Student: How does a binder grip a helical surface where small alanines and greasy side chains lie among lysines and glutamates? It has to cover the nonpolar parts without stranding a charge. The target is the ribonuclease VapC from an Armatimonadota bacterium, and the binder is a nanobody, numbered sequentially along its chain.

Target: MSQNEFILDSYAMLVFLQKEPGYGRVEALLKRAMSGEVKLHISAINMAEVQYYVIRRGRDAAKILAALEALPFRVESADSYIPAAVELKAKYGIPLPDCFAAAVAQDLKCPLVTGDREFRKLGEAVTVEWLR

Starting nanobody: QVQLQESGGGLVQAGGSLRLSCAASGTLPSNSVMGWYRQAPGKEREFVAAIAWNGKAAYADSVKGRFTISRDNAKNTVYLQMNSLKPEDTAVYYCAVWRLRFSTGGFEEYWGQGTQVTVSS

The predicted pose of the binder on its target:
């Protein structure tokens, strides 16, 4: 069971970076992680989505990418989650990057923090903390 | 407020080496990044290298393999070891510290005054 661990997906990270509704919760989690109170995880696949967004927007990409690297995340390797992500994709039909976030959440038994409505399709397979 | 003091610039022959240092005043948050930018005459300021507090470093393609960034968290100091210098490395080198701003988005950032590096042929 999760005690003070959370999984963030690309939705949550982009909400924080763009200061969109829900950013306050992500900000609070990041502050608690900086102090060591909680552990934050993100799939390498979802981190790649955030990095793609940053590079595509162009402005100061190297600066933003370095700042993301400084954030207190455990980046979960994609390789070990491929079988679980594929099974989730086959069963629920959500986008594959979302399946990696869900697979990490299932494995670590901790809440997935997101506002991406695709995760509704998972029902009780993953505990979701909704940003909206 | 964070104030940045660069040192170590100068004139060097092509193929030579220089080591830049930059000390930051005050206490930096653990999510801060320290790094270097450079600006040659008539060009825009460009990224050179950055290092997170946990030691993870990033480099511009033009300097990979020749430059090494490091930091001493106890001294709030960042270093740039520049080897195999080329005339195109000639620029004013600026130390910078930045982090993602939690309350308003964007960056909290601080810049040094710059130190001149000149590489002669």
């Amino acid at each position: 069971m999760s005690q003070n661990e959370f999984i963030l997906d690309s939705y949550a990270m982009l909400v924080f970076l763009q200061k969109e509704p829900g950013y306050g919760r992500v900000e609070a989690l990041l502050k608690r992680a900086m102090s060591g109170e909680v552990k934050l995880h993100i799939s390498a696949i979802n981190m790649a989505e955030v990095q793609y967004y940053v590079i595509r927007r162009g402005r100061d990409a190297a600066k933003i990418l370095a700042a993301l690297e400084a954030l207190p995340f455990r980046v979960e390797s994609a390789d070990s989650y491929i079988p679980a992500a594929v099974e989730l994709k086959a069963k629920y039909g959500i986008p594959l990057p979302d399946c990696f976030a869900a697979a990490v959440a299932q494995d670590l038994k901790c809440p997935l923090v997101t506002g991406d409505r695709e995760f509704r399709k998972l029902g009780e397979a993953v505990t979701v903390e909704w940003l909206r | 407020q964070v104030q940045l003091q660069e040192s170590g610039g100068g004139l060097v022959q092509a193929g030579g080496s220089l080591r830049l240092s930059c000390a930051a005043s005050g206490t930096l948050p653990s999510n801060s990044v320290m790094g270097w930018y450079r600006q040659a005459p008539g060009k825009e300021r460009e990224f050179v290298a950055a290092i997170a507090w946990n030691g993870k470093a990033a480099y511009a393609d033009s300097v990979k393999g020749r430059f090494t960034i490091s930091r001493d968290n106890a001294k709030n100091t960042v270093y740039l070891q520049m080897n195999s210098l080329k005339p195109e490395d000639t620029a004013v080198y600026y130390c910078a510290v930045w982090r993602l701003r939690f309350s308003t988005g964007g960056f909290e950032e601080y810049w040094g005054q710059g130190t001149q590096v000149t590489v002669s042929s």

Tutor: Every structure and binding outcome here comes from computation, not from experiment. The nanobody's CDR1 and CDR2 loops sit near target M34, A66, E69 and A70, while CDR3 stretches from target K63 across to F16 and K31. Each trial alters the best design so far, called the parent.

Student: Do G to F at position 105 and F to L at position 107, both in CDR3, weaken predicted binding?

Tutor: Yes, it is weaker. The new F105 reaches target L17 and I64, and L107 keeps the old contacts with target K63 and I64. However, binder W53 stops packing against target A70. Added bulk in CDR3 may shift the nanobody, though neither substitution is tested alone. The parent stays.

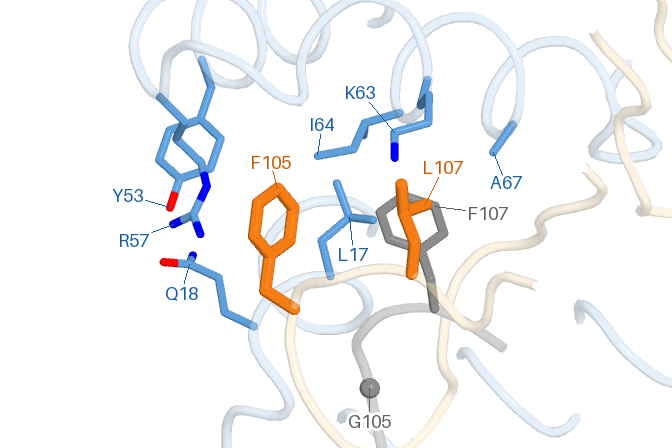
Substitutions G105F and F107L near target L17, K63 and I64, with old side chains gray, new ones orange and target residues blue. Throughout, dashed lines are the polar contacts of just the one model drawn; the text counts only contacts that most of the models share.

Student: What is the net effect of W to S at position 53 and W to D at position 98?

Tutor: A large predicted loss, with no reliable pose. In the parent, W53 in CDR2 rests on target A70, W98 in CDR3 rests on target K63, and each hydrogen-bonds to its partner's backbone. Small polar residues probably cannot replace that coverage, so both tryptophans stay.

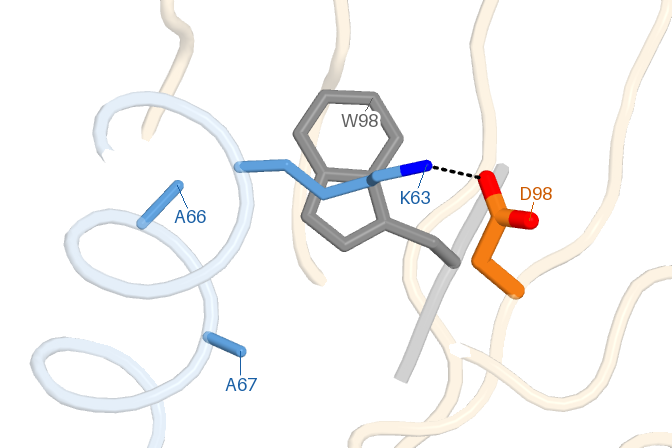
Substitution W98D beside target K63, A66 and A67.

Student: Is the variant with A to K at position 52 and W to Q at position 98 predicted to be the better binder?

Tutor: No, far worse, and it finds no convincing pose. Binder A52 in CDR2 lies against target A70, where a long charged chain may not fit. Glutamine can donate a hydrogen bond but lacks tryptophan's broad face. Either could be responsible, and neither is kept.

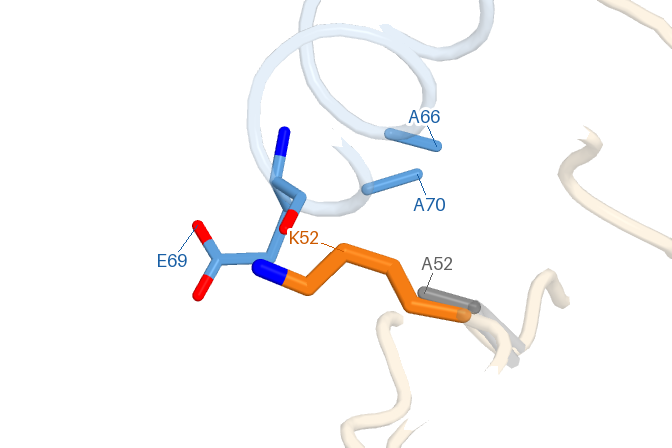
Substitution A52K, laid onto the parent's pose, near target A66, E69 and A70.

Student: What is the expected outcome of K to N at position 56 and L to I at position 100?

Tutor: Probably unchanged binding. In CDR2, position 56 trades its salt bridge with target E69 for a hydrogen bond. In CDR3, I100 keeps target A67 and exchanges L17 and L71 for F16. Similar contacts seem to replace those lost, and the parent stands.

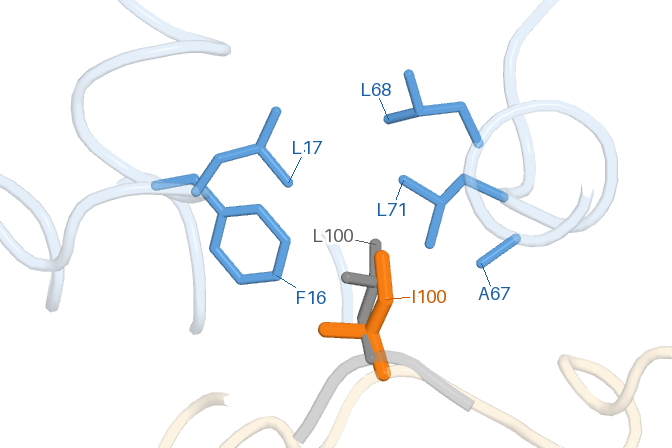
Substitution L100I among target F16, L17, A67, L68 and L71.

Student: Would S to D at position 30 with F to L at position 102 bind better or worse than the parent?

Tutor: Better, by prediction, and this becomes the parent. In CDR3, L102 keeps the phenylalanine's contacts with target F16, K31 and M34, swaps E27 for L30, and makes a backbone hydrogen bond to K19. Binder N31 also gains a bond to the backbone of target A70. D30 in CDR1 has no lasting contact, so a better fit of leucine is the likelier explanation, though unproven.

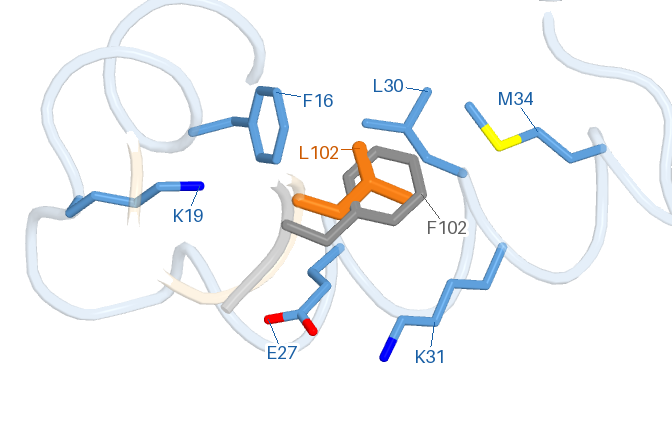
Substitution F102L among target F16, L30, K31 and M34.

Student: Do W to E at position 98 and L to I at position 100 make a weaker binder?

Tutor: Yes, much weaker in the prediction, with no dependable pose, so both are dropped. Glutamate might look like a partner for target K63, but W98 packs against that residue and bonds to its backbone, which a carboxylate cannot mimic. Binder L100, on target A67, changes too, so the blame is not isolated.

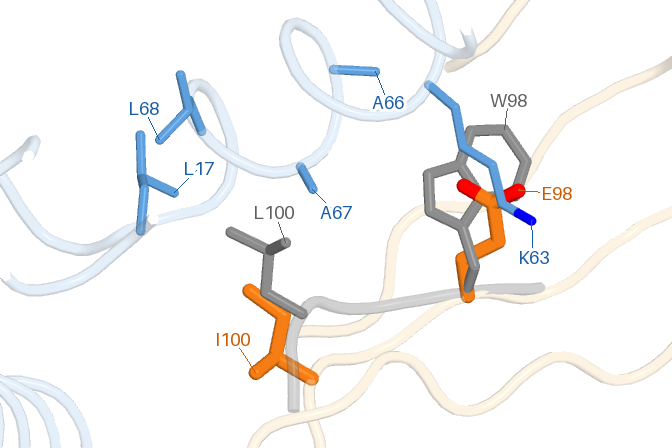
Substitutions W98E and L100I, laid onto the parent's pose, near target K63, A66 and A67.

Student: What is the net effect of K to D at position 56 alone?

Tutor: A large loss in modelled binding, and the pose becomes uncertain. The lysine forms a salt bridge with target E69, whereas aspartate brings a like charge. Since neutral asparagine is tolerated in its paired trial, repulsion is a better explanation than the missing bridge. K56 stays.

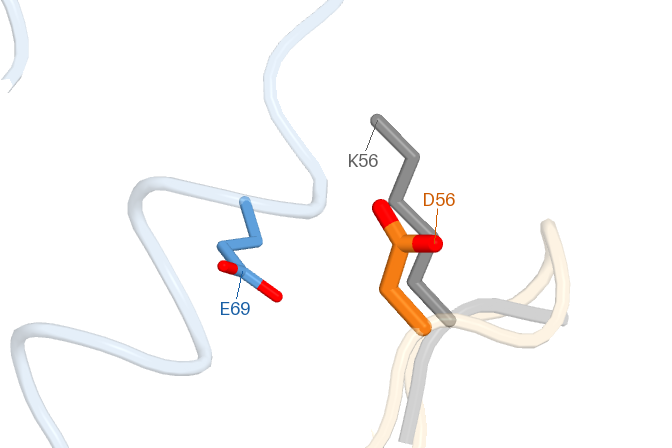
Substitution K56D beside target E69.

Student: Is the variant with L to Y at position 100, S to Y at position 103 and G to D at position 105 predicted to bind better?

Tutor: No, far worse, and it is set aside. Locally it looks attractive: Y100 adds target L17, Y103 packs against target K31, and D105 forms a salt bridge with target K19. But binder N31 loses its bond to target A70, W53 its packing there, and L102 its bond to target K19. The enlarged CDR3 may gain contacts at the expense of the other loops.

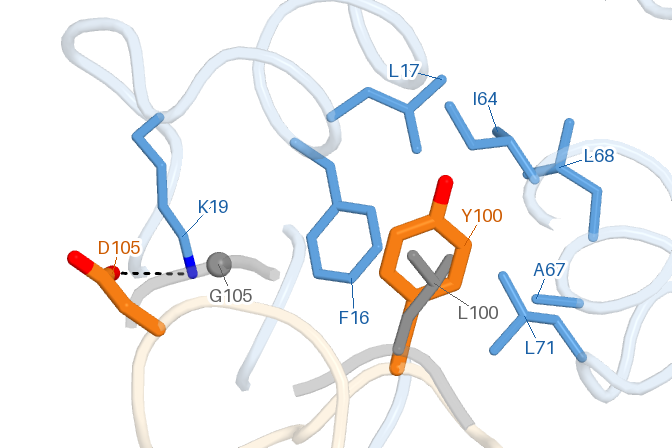
Substitutions L100Y and G105D near target L17, K19 and A67.

Student: What should we expect from L to T at position 102 and F to Y at position 107?

Tutor: Probably greatly diminished binding, so the parent holds. Y107 retains the contacts with target K63 and I64, but T102 gives up the patch of target F16, L30 and M34 and only grazes E27 and K31. Threonine seems too short and polar here. Neighbouring CDR3 residues gain backbone bonds, while the binder's hold on target A70 loosens.

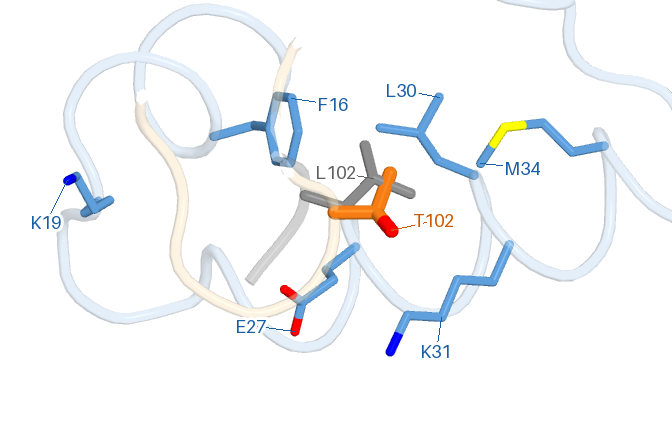
Substitution L102T near target F16, L30, K31 and M34.

Student: Would V to Q at position 33 bind better or worse?

Tutor: Far worse in the prediction, which yields no trustworthy pose. V33 in CDR1 meets target A66, a small nonpolar contact. A longer polar side chain probably has neither room nor a hydrogen-bond partner there, so valine remains.

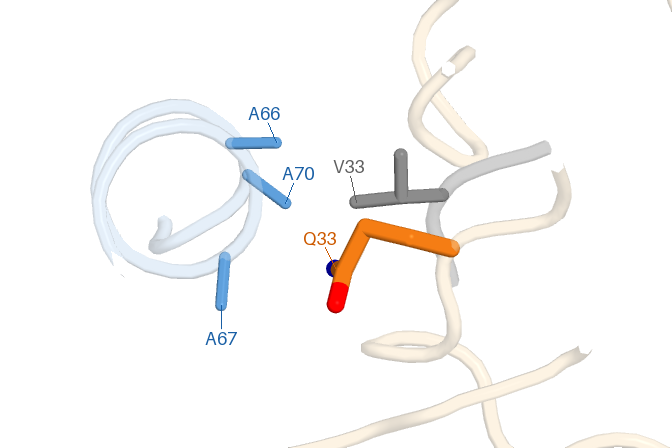
Substitution V33Q facing target A66, A67 and A70.

Student: Do K to G at position 56, L to I at position 102 and F to K at position 107 weaken the binder?

Tutor: Yes, predicted binding falls sharply and no pose is convincing. The trial removes the partner of target E69, reshapes the side chain on target F16 and L30, and puts a positive charge beside target K63. Any of these might hurt, and none carries forward.

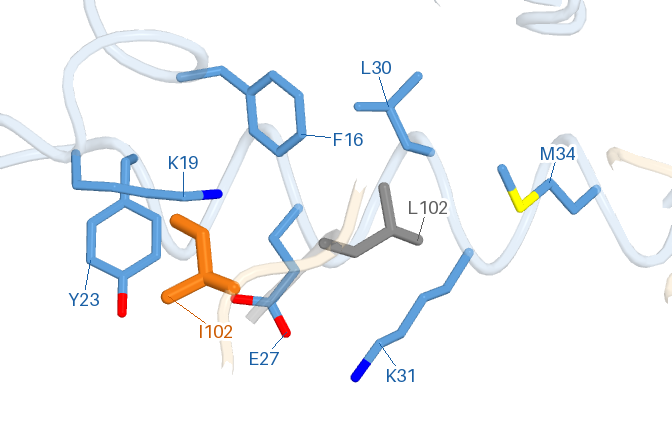
Substitution L102I, laid onto the parent's pose, near target F16, L30, K31 and M34.

Student: What is the net effect of A to T at position 52?

Tutor: A predicted gain, giving a new parent. Threonine keeps alanine's contact with target A70 and also packs against target E69. As the only substitution, it earns the credit. A modest enlargement seems to fill available space, whereas the much longer lysine might overfill it.

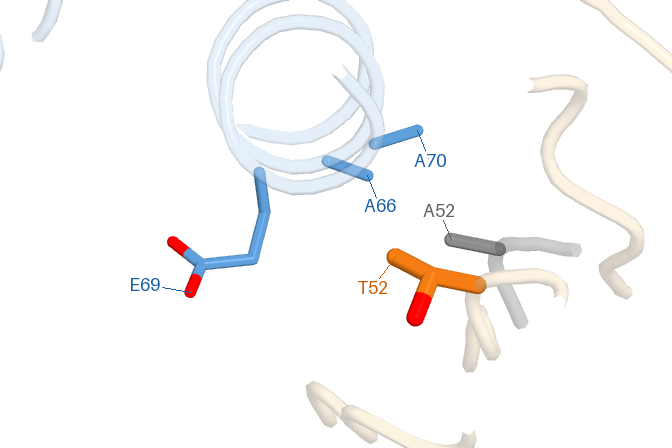
Substitution A52T beside target A66, E69 and A70.

Student: Is the variant with K to S at position 56 and A to R at position 58 predicted to be better?

Tutor: Yes, and both carry forward. The salt bridge with target E69 moves within CDR2. Where A58 makes no stable contact, R58 pairs with E69 and lies across target A62 and L65, while S56 hydrogen-bonds to E69. The glutamate thus keeps a charged partner and the binder covers more helix, which may explain the gain.

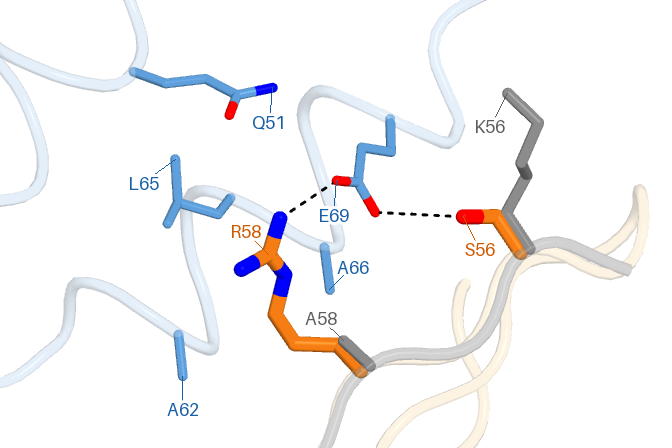
Substitutions K56S and A58R near target A62, L65 and E69.

Student: What is the expected outcome of L to I at position 100 by itself?

Tutor: Probably much diminished binding, so leucine stays. I100 adds target F16 and L68 to its contact with A67, yet binder N31 and W53 lose their bonds to the backbone of target A70, and W53 its packing too. Branching near the backbone may tilt this particular parent, since the earlier pairing with N56 shows no net cost.

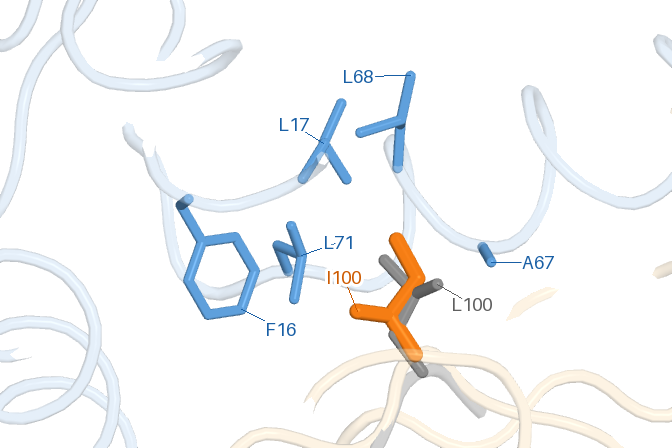
Substitution L100I near target F16, A67 and L68.

Student: Would N to R at position 54, R to W at position 99 and F to I at position 107 together bind better or worse?

Tutor: Better, as computed, and all three enter the parent. N54 in CDR2 only brushes target E69, but R54 hydrogen-bonds to the backbone of target E69, A70 and L71. Arginine suits the exposed carbonyls at a helix end, and may take over as binder N31 and W53 lose their bonds there. In CDR3, W99 has no persistent contact and I107 largely withdraws from target K63 and I64. That points to R54 without isolating it.

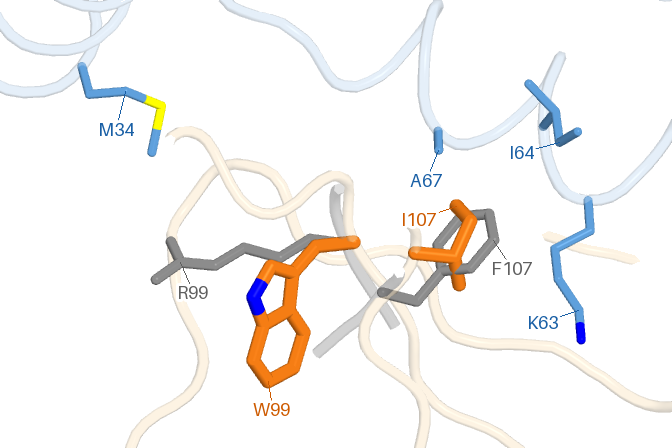
Substitutions R99W and F107I, with target M34, K63, I64 and A67.

Student: Do N to W at position 31 and R to I at position 58 weaken binding?

Tutor: Yes, the prediction is weaker, and the parent stays. W31 touches the same target M34 and A70 as asparagine. I58 keeps target A66 but loses L65 and the salt bridge with E69, a plausible cause. Binder L100 also slips off target F16 and L68.

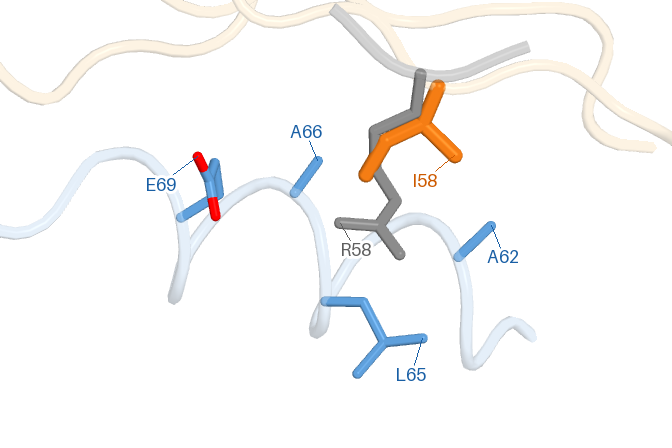
Substitution R58I near target L65, A66 and E69.

Student: What is the net effect of G to P at position 105 and E to D at position 109?

Tutor: No net effect is predicted, so neither is adopted. Proline has no backbone NH, and it trades glycine's hydrogen bond with target Y23 for packing against F16 and K19. D109 preserves the salt bridge from CDR3 to target K63. Binder L102 loses hold of target F16 and Y23 while S103 bonds to target K31, so gains and losses seem to cancel.

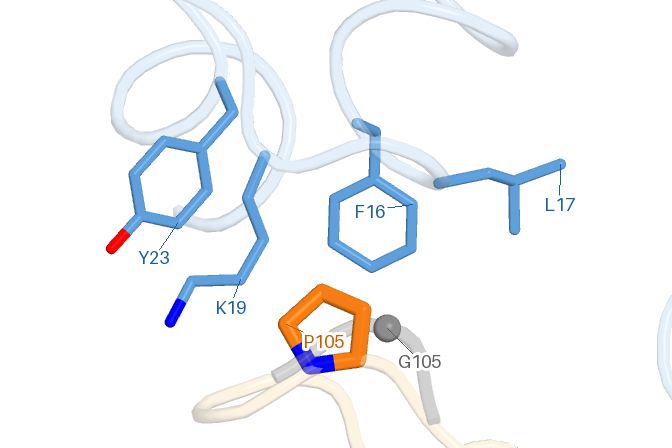
Substitution G105P near target F16, K19 and Y23.

Student: Is the variant with D to G at position 30 and L to I at position 100 predicted to be better?

Tutor: No, comparable, and the parent is retained. Position 30 only skims target M34 and A70 either way. I100 loses target L17 but keeps F16, A67, L68 and L71. The cost of isoleucine appears to depend on the surrounding design.

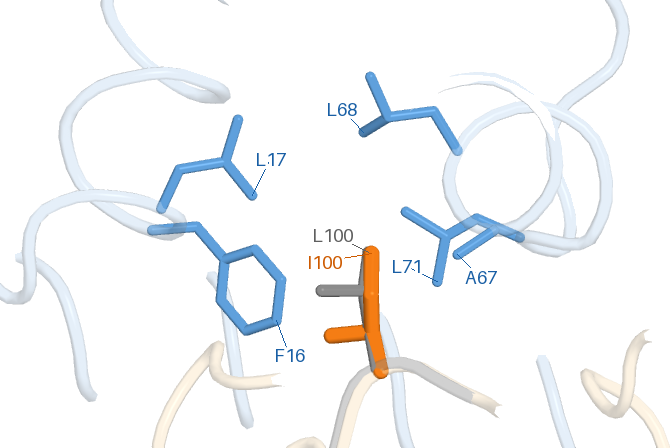
Substitution L100I among target F16, L17, A67, L68 and L71.

Student: Which design is best overall?

Tutor: The current parent, which combines S30D, A52T, N54R, K56S, A58R, R99W, F102L and F107I. It is predicted to bind far better than the starting nanobody, with a confidently modelled interface.

Final nanobody: QVQLQESGGGLVQAGGSLRLSCAASGTLPDNSVMGWYRQAPGKEREFVAAITWRGSARYADSVKGRFTISRDNAKNTVYLQMNSLKPEDTAVYYCAVWWLRLSTGGIEEYWGQGTQVTVSS

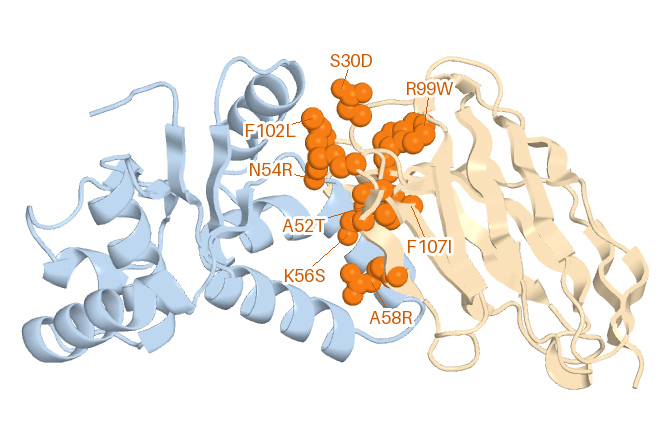
The final complex, with the target pale blue, the binder pale orange and side chains that differ from the start as orange spheres.

Student: So what does this target want from a binder?

Tutor: The predictions favor nonpolar side chains of well-matched size: leucine at binder position 100 against target F16, L17, A67, L68 and L71, leucine at 102 against target F16, L30 and K31, and valine at 33 on target A66. Around target K63, they favor keeping tryptophan at 98 and an acid at 109. Around target E69 and A70, they favor threonine at 52, a neutral hydrogen-bonding residue at 56 alongside arginine at 58, and probably arginine at 54 for the backbone.

They disfavor an acid at 56 and glutamine at 33, as well as combinations that remove W98, put threonine at 102 or crowd CDR3 with new aromatics near position 105. Extra local contacts tend not to pay when the binder loses its hold on target A70 and nothing takes over.